# Side-chain swaps in a nanobody against a phage tail assembly protein

The target is a phage tail assembly protein, or possibly one domain of it.

Target sequence: MSSKTKTANDHVIERDGYAEVTLTRPRQVNGVETAVLRMREPTVEDMERFQDDKGSDAQREVRMIANLCEIPPDDLRKLPLRDYARLQSGVALFTT

The site is mostly helical and includes the end of the target chain. The binder is a nanobody, numbered sequentially rather than by an antibody scheme.

Starting binder: EVQLVESGGGLVQAGGSLRLSCVASGITVRDAILAWYRQPPGNERDWVATIFLLITSYADSVKGRFTVSRDNAKNTLYLQMNSLEPEDTATYYCWDKVRNIWGQGTLVTVSS

Every structure and binding effect here, however plausible, is computed rather than measured. Each design is made from and compared with the reference, the best binder so far. All swaps are in the binder.

## Design 1: Arg30Ser

Q: Arg30, in CDR1, forms a salt bridge with target Asp57 and hydrogen-bonds to the Gly55 backbone, but lies near Arg60. Would you expect Arg30Ser to loosen the binder's hold?

A: No, the predicted hold tightens, and this becomes the reference. The serine's backbone hydrogen-bonds to target Arg60, and binder Asn72 gains a bond to target Asp57. Relieving repulsion between the arginines probably outweighs the lost bridge.

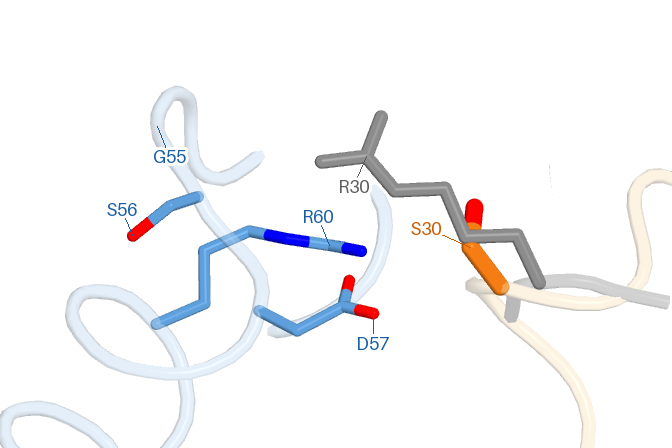
Arg30Ser, with the old side chain gray, the new one orange, and target Gly55, Ser56, Asp57 and Arg60 blue. Only one of the repeated predictions is pictured each time, with dashes for its possible hydrogen bonds; some don't hold up in repeat predictions, and the text doesn't count them.

## Design 2: Phe52Gly and Leu54Val

Q: In CDR2, Phe52 rests against target Met47, Phe50, Met64, Val91 and Thr95, while Leu54 meets target Asp57, Ala58 and Glu61. Do Phe52Gly and Leu54Val help or harm binding?

A: They greatly harm predicted binding, and no reliable pose emerges. Glycine probably leaves a hydrophobic patch uncovered, though valine may share the blame.

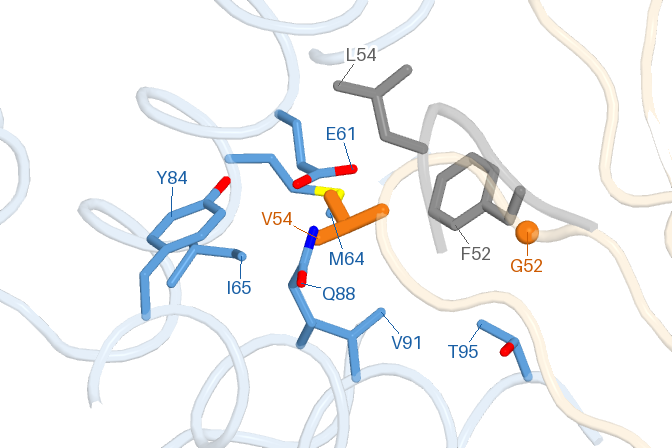
Phe52Gly and Leu54Val laid onto the reference pose, with target Glu61, Met64 and Val91.

## Design 3: Ser30Gly and Ile33Tyr

Q: Ser30 bonds to target Arg60, and Ile33 lies against target Met47 and Thr95. Does Ser30Gly with Ile33Tyr retain, exceed or fall short of the reference's binding?

A: It falls far short in the prediction. Gly30 makes little contact, while Tyr33 keeps both neighbours and adds a backbone bond to target Gln51. The pose shifts, perhaps to accommodate the ring, and binder Phe52 leaves target Val91 and Thr95.

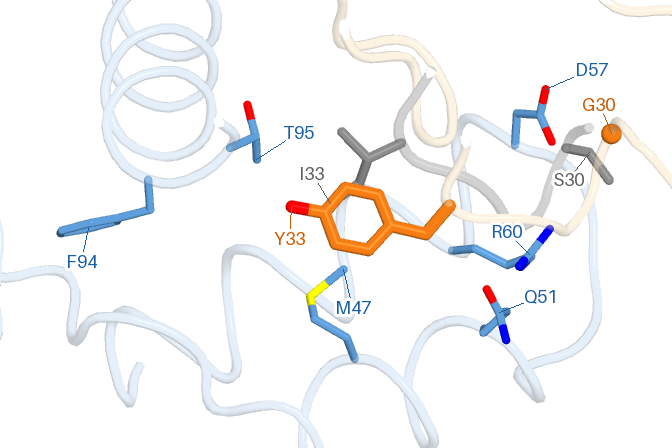
Ser30Gly and Ile33Tyr near target Met47, Gln51, Arg60 and Thr95.

## Design 4: Phe52Tyr and Ser57Asp

Q: Phe52 covers the hydrophobic patch, and binder Ser57 grazes target Ala92 and Thr96. Would you expect Phe52Tyr with Ser57Asp to loosen the hold?

A: Yes, the modelled hold loosens. Tyr52 keeps only target Met47 and Met64, and the new aspartate touches target Ala92. The hydroxyl may suit this greasy spot poorly, but neither swap is tested alone.

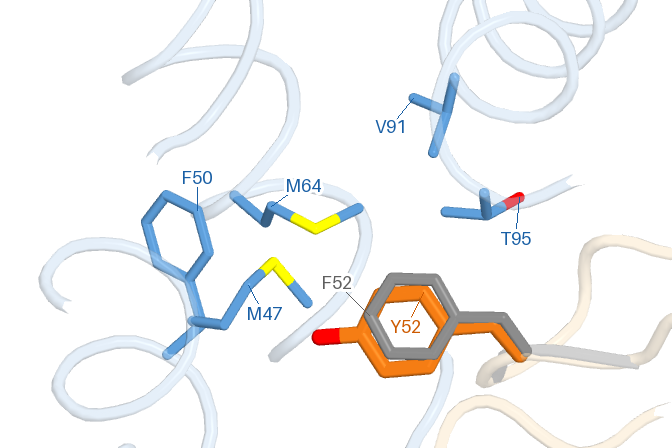
Phe52Tyr among target Met47, Phe50, Met64, Val91 and Thr95.

## Design 5: Asp31Met and Ser57Asn

Q: Asp31 touches target Gln51 and pairs with target Arg60, while binder Ser57 makes only glancing contact. Do Asp31Met and Ser57Asn help or harm?

A: They do great harm to predicted binding, leaving the binder's placement uncertain. Methionine may be too bulky here, though its effect cannot be separated from the asparagine's.

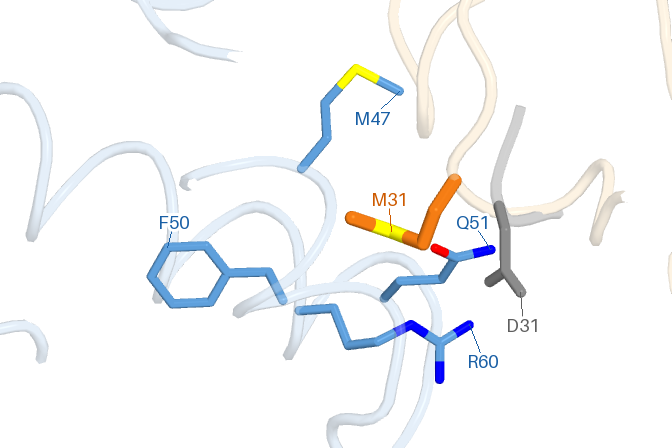
Asp31Met near target Met47, Phe50, Gln51 and Arg60.

## Design 6: Ile55Tyr and Lys97Thr

Q: Ile55 nestles among target Glu61, Gln88, Val91 and Ala92, and Lys97, in CDR3, touches target Thr95. Does Ile55Tyr with Lys97Thr retain, exceed or fall short of the reference's binding?

A: Its computed binding falls far short, with no trustworthy pose. Tyrosine may overfill the niche, threonine may lack lysine's reach, or both.

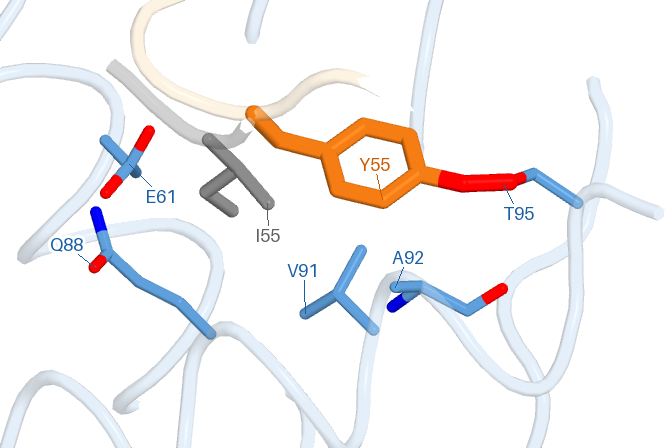
Ile55Tyr near target Glu61, Gln88, Val91 and Ala92.

## Design 7: Leu54Ile

Q: Leu54 lies against target Asp57 and Ala58, and its backbone bonds to target Glu61. Would you expect Leu54Ile to loosen the hold?

A: Yes, the predicted hold loosens sharply. Isoleucine keeps these contacts and adds packing against target Glu61, so contacts do not explain the loss. Branching next to the backbone may strain the loop.

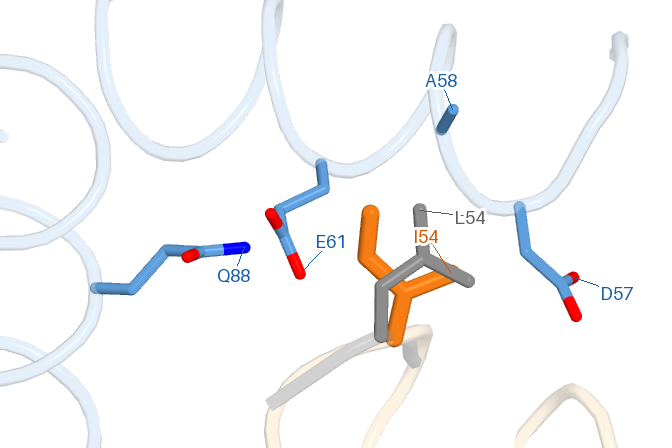
Leu54Ile beside target Asp57, Ala58 and Glu61.

## Design 8: Ser30Ala and Leu53Phe

Q: Ser30 bonds to target Arg60, and Leu53 touches target Phe50, Asp57, Glu61 and Met64. Do Ser30Ala and Leu53Phe help or harm?

A: They harm modelled binding badly. Ala30 has no lasting contact, and Phe53 trades target Phe50 and Asp57 for Arg60. Either the missing hydroxyl or the rigid ring could be responsible.

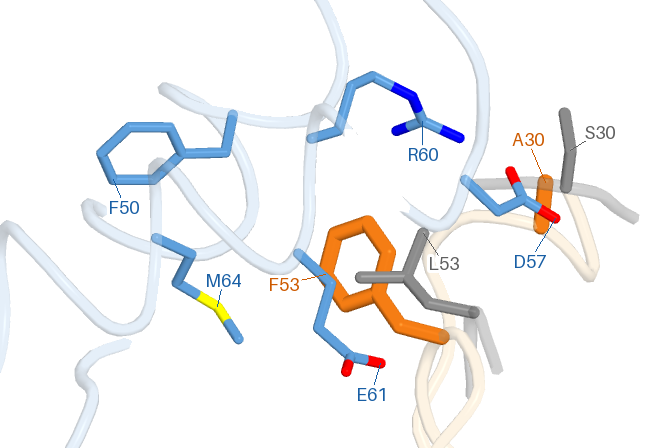
Ser30Ala and Leu53Phe near target Phe50, Asp57, Arg60 and Met64.

## Design 9: Phe52Val and Ile55Arg

Q: Phe52 and Ile55 both contact target Val91 and its surroundings. Does Phe52Val with Ile55Arg retain, exceed or fall short of the reference's binding?

A: It is predicted to fall far short, and its position is unresolved. Valine may underfill one space while arginine forces length and charge into the other.

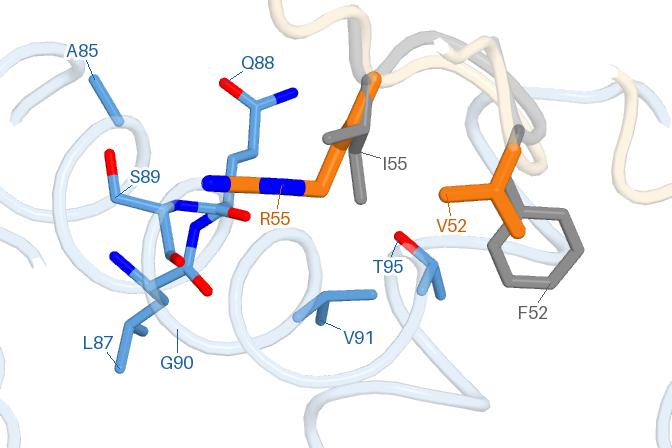
Phe52Val and Ile55Arg laid onto the reference pose, with target Gln88, Val91 and Thr95.

## Design 10: Leu54Phe

Q: Leu54 meets target Asp57, Ala58 and Glu61. Would you expect Leu54Phe to loosen the hold?

A: Yes, the computed hold loosens. The new residue keeps all three partners, and binder Asp31 gains a backbone bond to target Gln51, but binder Leu53 loses target Met64. The ring may disturb its neighbour's fit.

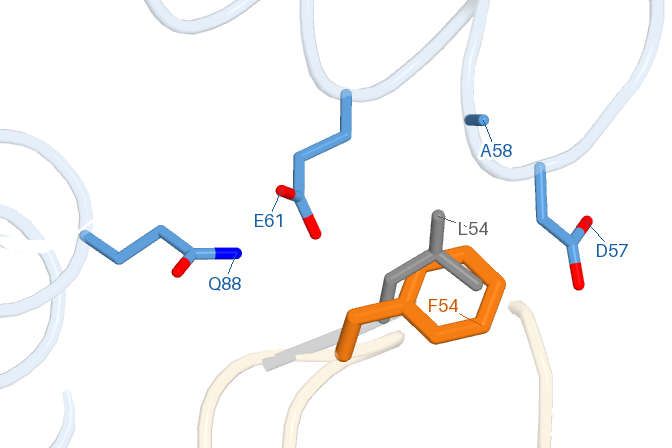
Leu54Phe beside target Asp57, Ala58 and Glu61.

## Design 11: Ile55Leu

Q: Ile55 occupies the niche beside target Val91 and Ala92. Does Ile55Leu help or harm?

A: It severely harms predicted binding, and no dependable pose is found. The two residues are isomers, so shape probably matters here as well as hydrophobicity.

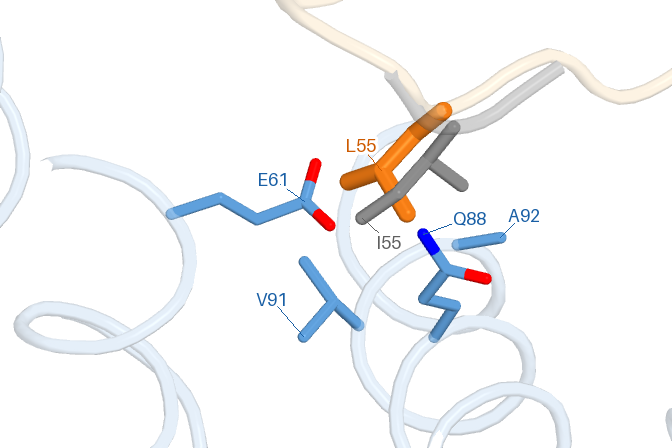
Ile55Leu near target Glu61, Gln88, Val91 and Ala92.

## Design 12: Ser30Asn and Leu54Pro

Q: The backbones of Ser30 and Leu54 bond to target Arg60 and Glu61, respectively. Does Ser30Asn with Leu54Pro retain, exceed or fall short of the reference's binding?

A: The prediction falls far short, without a settled pose. Proline cannot donate a backbone hydrogen bond and may distort CDR2, although asparagine could also contribute.

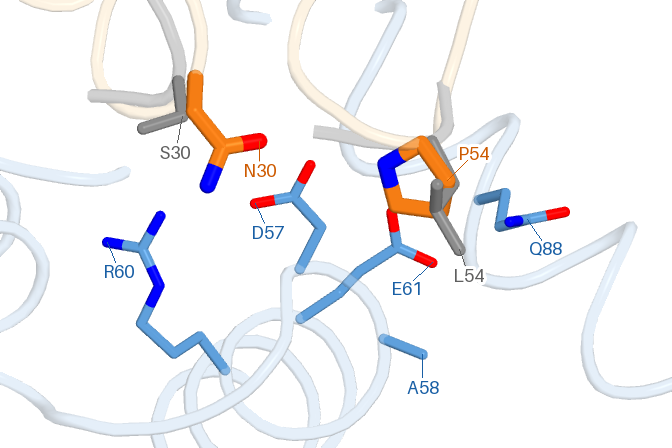
Ser30Asn and Leu54Pro laid onto the reference pose, with target Asp57, Arg60 and Glu61.

## Design 13: Thr50Ser

Q: Thr50, in CDR2, touches the target's last residue, Thr96. Would you expect Thr50Ser to loosen the hold?

A: No, the modelled hold tightens, and this becomes the reference, retaining Ser30. Ser50 contacts target Thr95 and hydrogen-bonds to its backbone. Binder Trp95 and Lys97 gain contacts with the target's tail, although binder Phe52 loses target Thr95 and the Asn72 bond disappears. Removing a methyl group probably lets the tail settle better.

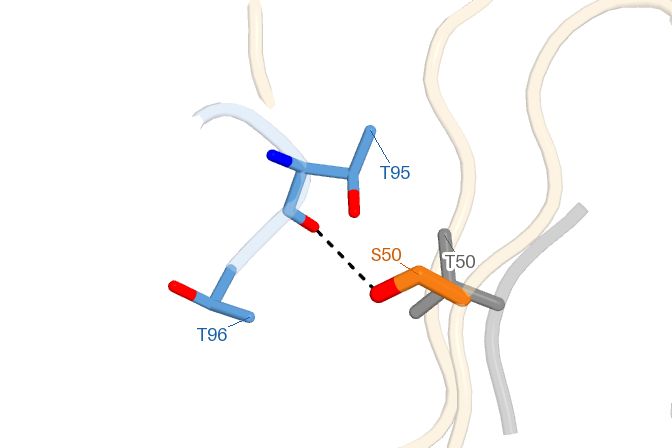
Thr50Ser beside target Thr95 and Thr96.

## Design 14: Lys97Tyr

Q: Lys97 now lies along target Phe94 and Thr95, bonding to the backbones of Phe94 and Thr96. Does Lys97Tyr help or harm?

A: It greatly harms computed binding. Tyr97 touches and bonds to target Thr95 only, and binder Trp95 loses target Thr96. Lysine's long, flexible, positive side chain probably suits the tail's exposed oxygens better.

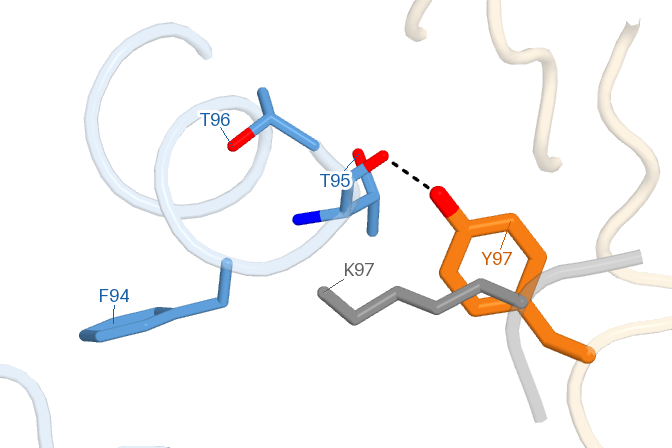
Lys97Tyr beside target Phe94, Thr95 and Thr96.

## Design 15: Ser30His

Q: In this reference, Ser30 only brushes target Asp57 and Arg60. Does Ser30His retain, exceed or fall short of its binding?

A: It falls short in the prediction. Histidine touches and hydrogen-bonds to target Asp57, but binder Arg70 loses its salt bridge to that residue. The new bond may displace a more valuable one.

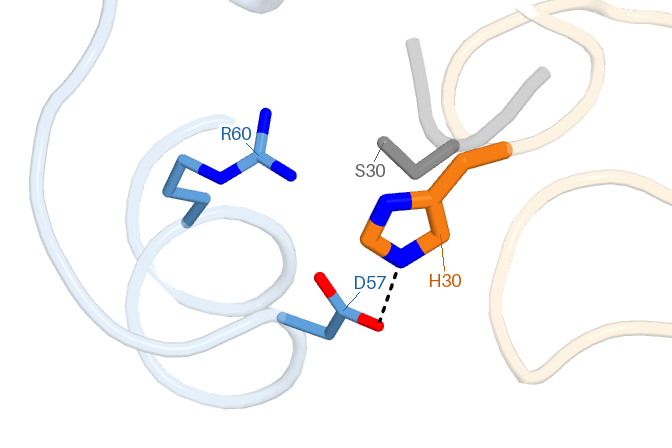
Ser30His beside target Asp57 and Arg60.

## Design 16: Asp31Gly and Phe52Leu

Q: Asp31 touches target Gln51 and pairs with Arg60, while Phe52 now contacts target Met47, Met64 and Val91. Would you expect Asp31Gly with Phe52Leu to loosen the hold?

A: No, the predicted hold tightens, and both swaps join the reference. Gly31 makes little contact, but the backbones of binder Thr28 and Ser30 bond to target Gln51, and Ser30 also bonds to target Arg60. Leu52 keeps both methionines and trades target Val91 for Thr95. Glycine may let CDR1 approach while leucine preserves hydrophobic cover, but neither can be credited alone.

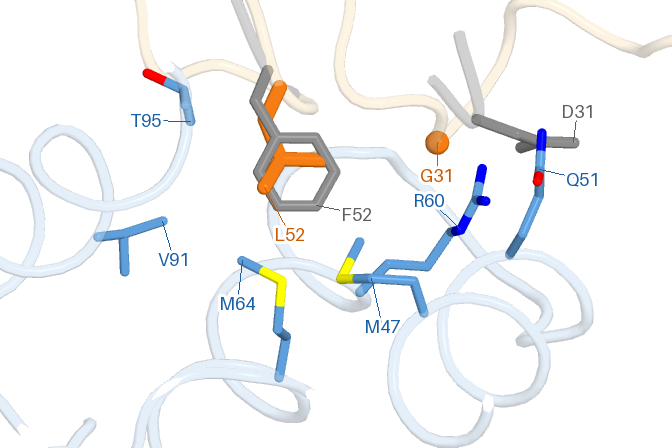
Asp31Gly and Phe52Leu near target Met47, Gln51, Arg60, Met64 and Thr95.

## Design 17: Ile55Asn

Q: Ile55 contacts target Glu61, Gln88, Val91 and Ala92, with a backbone bond to Glu61. Does Ile55Asn help or harm?

A: It harms modelled binding greatly. Asparagine keeps that bond and adds one to the target Gln88 backbone, but its packing shrinks to Val91. A polar bond apparently cannot replace a close hydrophobic fit.

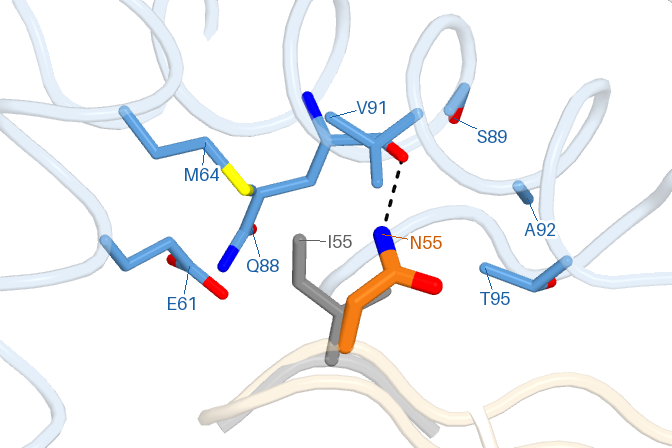
Ile55Asn near target Glu61, Gln88, Val91 and Ala92.

## Design 18: Ile55Met

Q: Ile55 sits in that same niche, bonded to target Glu61. Does Ile55Met retain, exceed or fall short of the reference's binding?

A: Its predicted binding falls short. Methionine touches target Glu61, Gln88 and Val91 but loses Ala92 and the backbone bond. Its flexible chain probably mimics isoleucine's shape only in part.

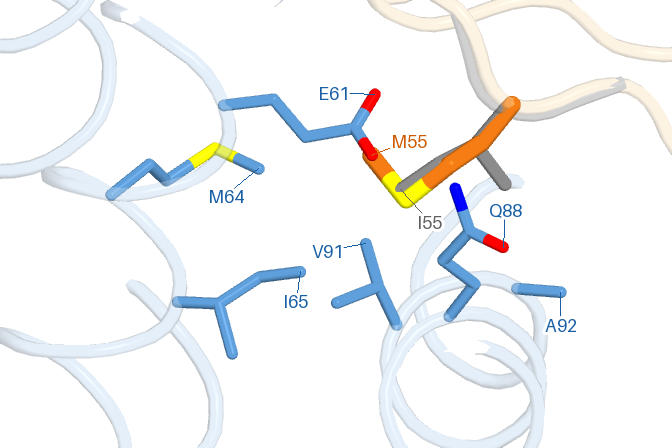
Ile55Met near target Glu61, Gln88, Val91 and Ala92.

## What the target wants from a binder

The best binder is design 16, carrying Arg30Ser, Asp31Gly, Thr50Ser and Phe52Leu. It is predicted to bind far better than the starting nanobody, and its interface is modelled with confidence.

Final binder: EVQLVESGGGLVQAGGSLRLSCVASGITVSGAILAWYRQPPGNERDWVASILLLITSYADSVKGRFTVSRDNAKNTLYLQMNSLEPEDTATYYCWDKVRNIWGQGTLVTVSS

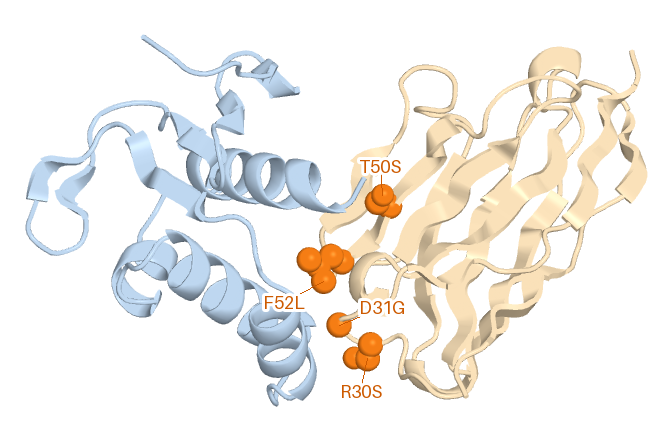
The final complex, with the target pale blue, the binder pale orange and the changed side chains as orange spheres.

The predictions favor an aliphatic core. Binder Ile33 and Leu52 cover target Met47 and Thr95, and binder Leu53 reaches target Met64. The clearest shape preferences are leucine at binder position 54, over target Asp57 and Ala58, and isoleucine at 55, against target Val91 and Ala92. Both residues also bond to target Glu61 through their backbones.

Around that core, the predictions favor small residues in CDR1: serine at 30 and, together with Leu52, glycine at 31, beside target Gln51 and Arg60. Binder Ser50 and Lys97 hydrogen-bond to the target's tail, and binder Arg70 pairs with target Asp57.

They argue against a positive charge facing target Arg60, aromatic rings at binder positions 54 and 97, a polar residue at 55, and even isomeric swaps at 54 or 55. An added hydrogen bond is a poor trade when it costs close packing or an established contact.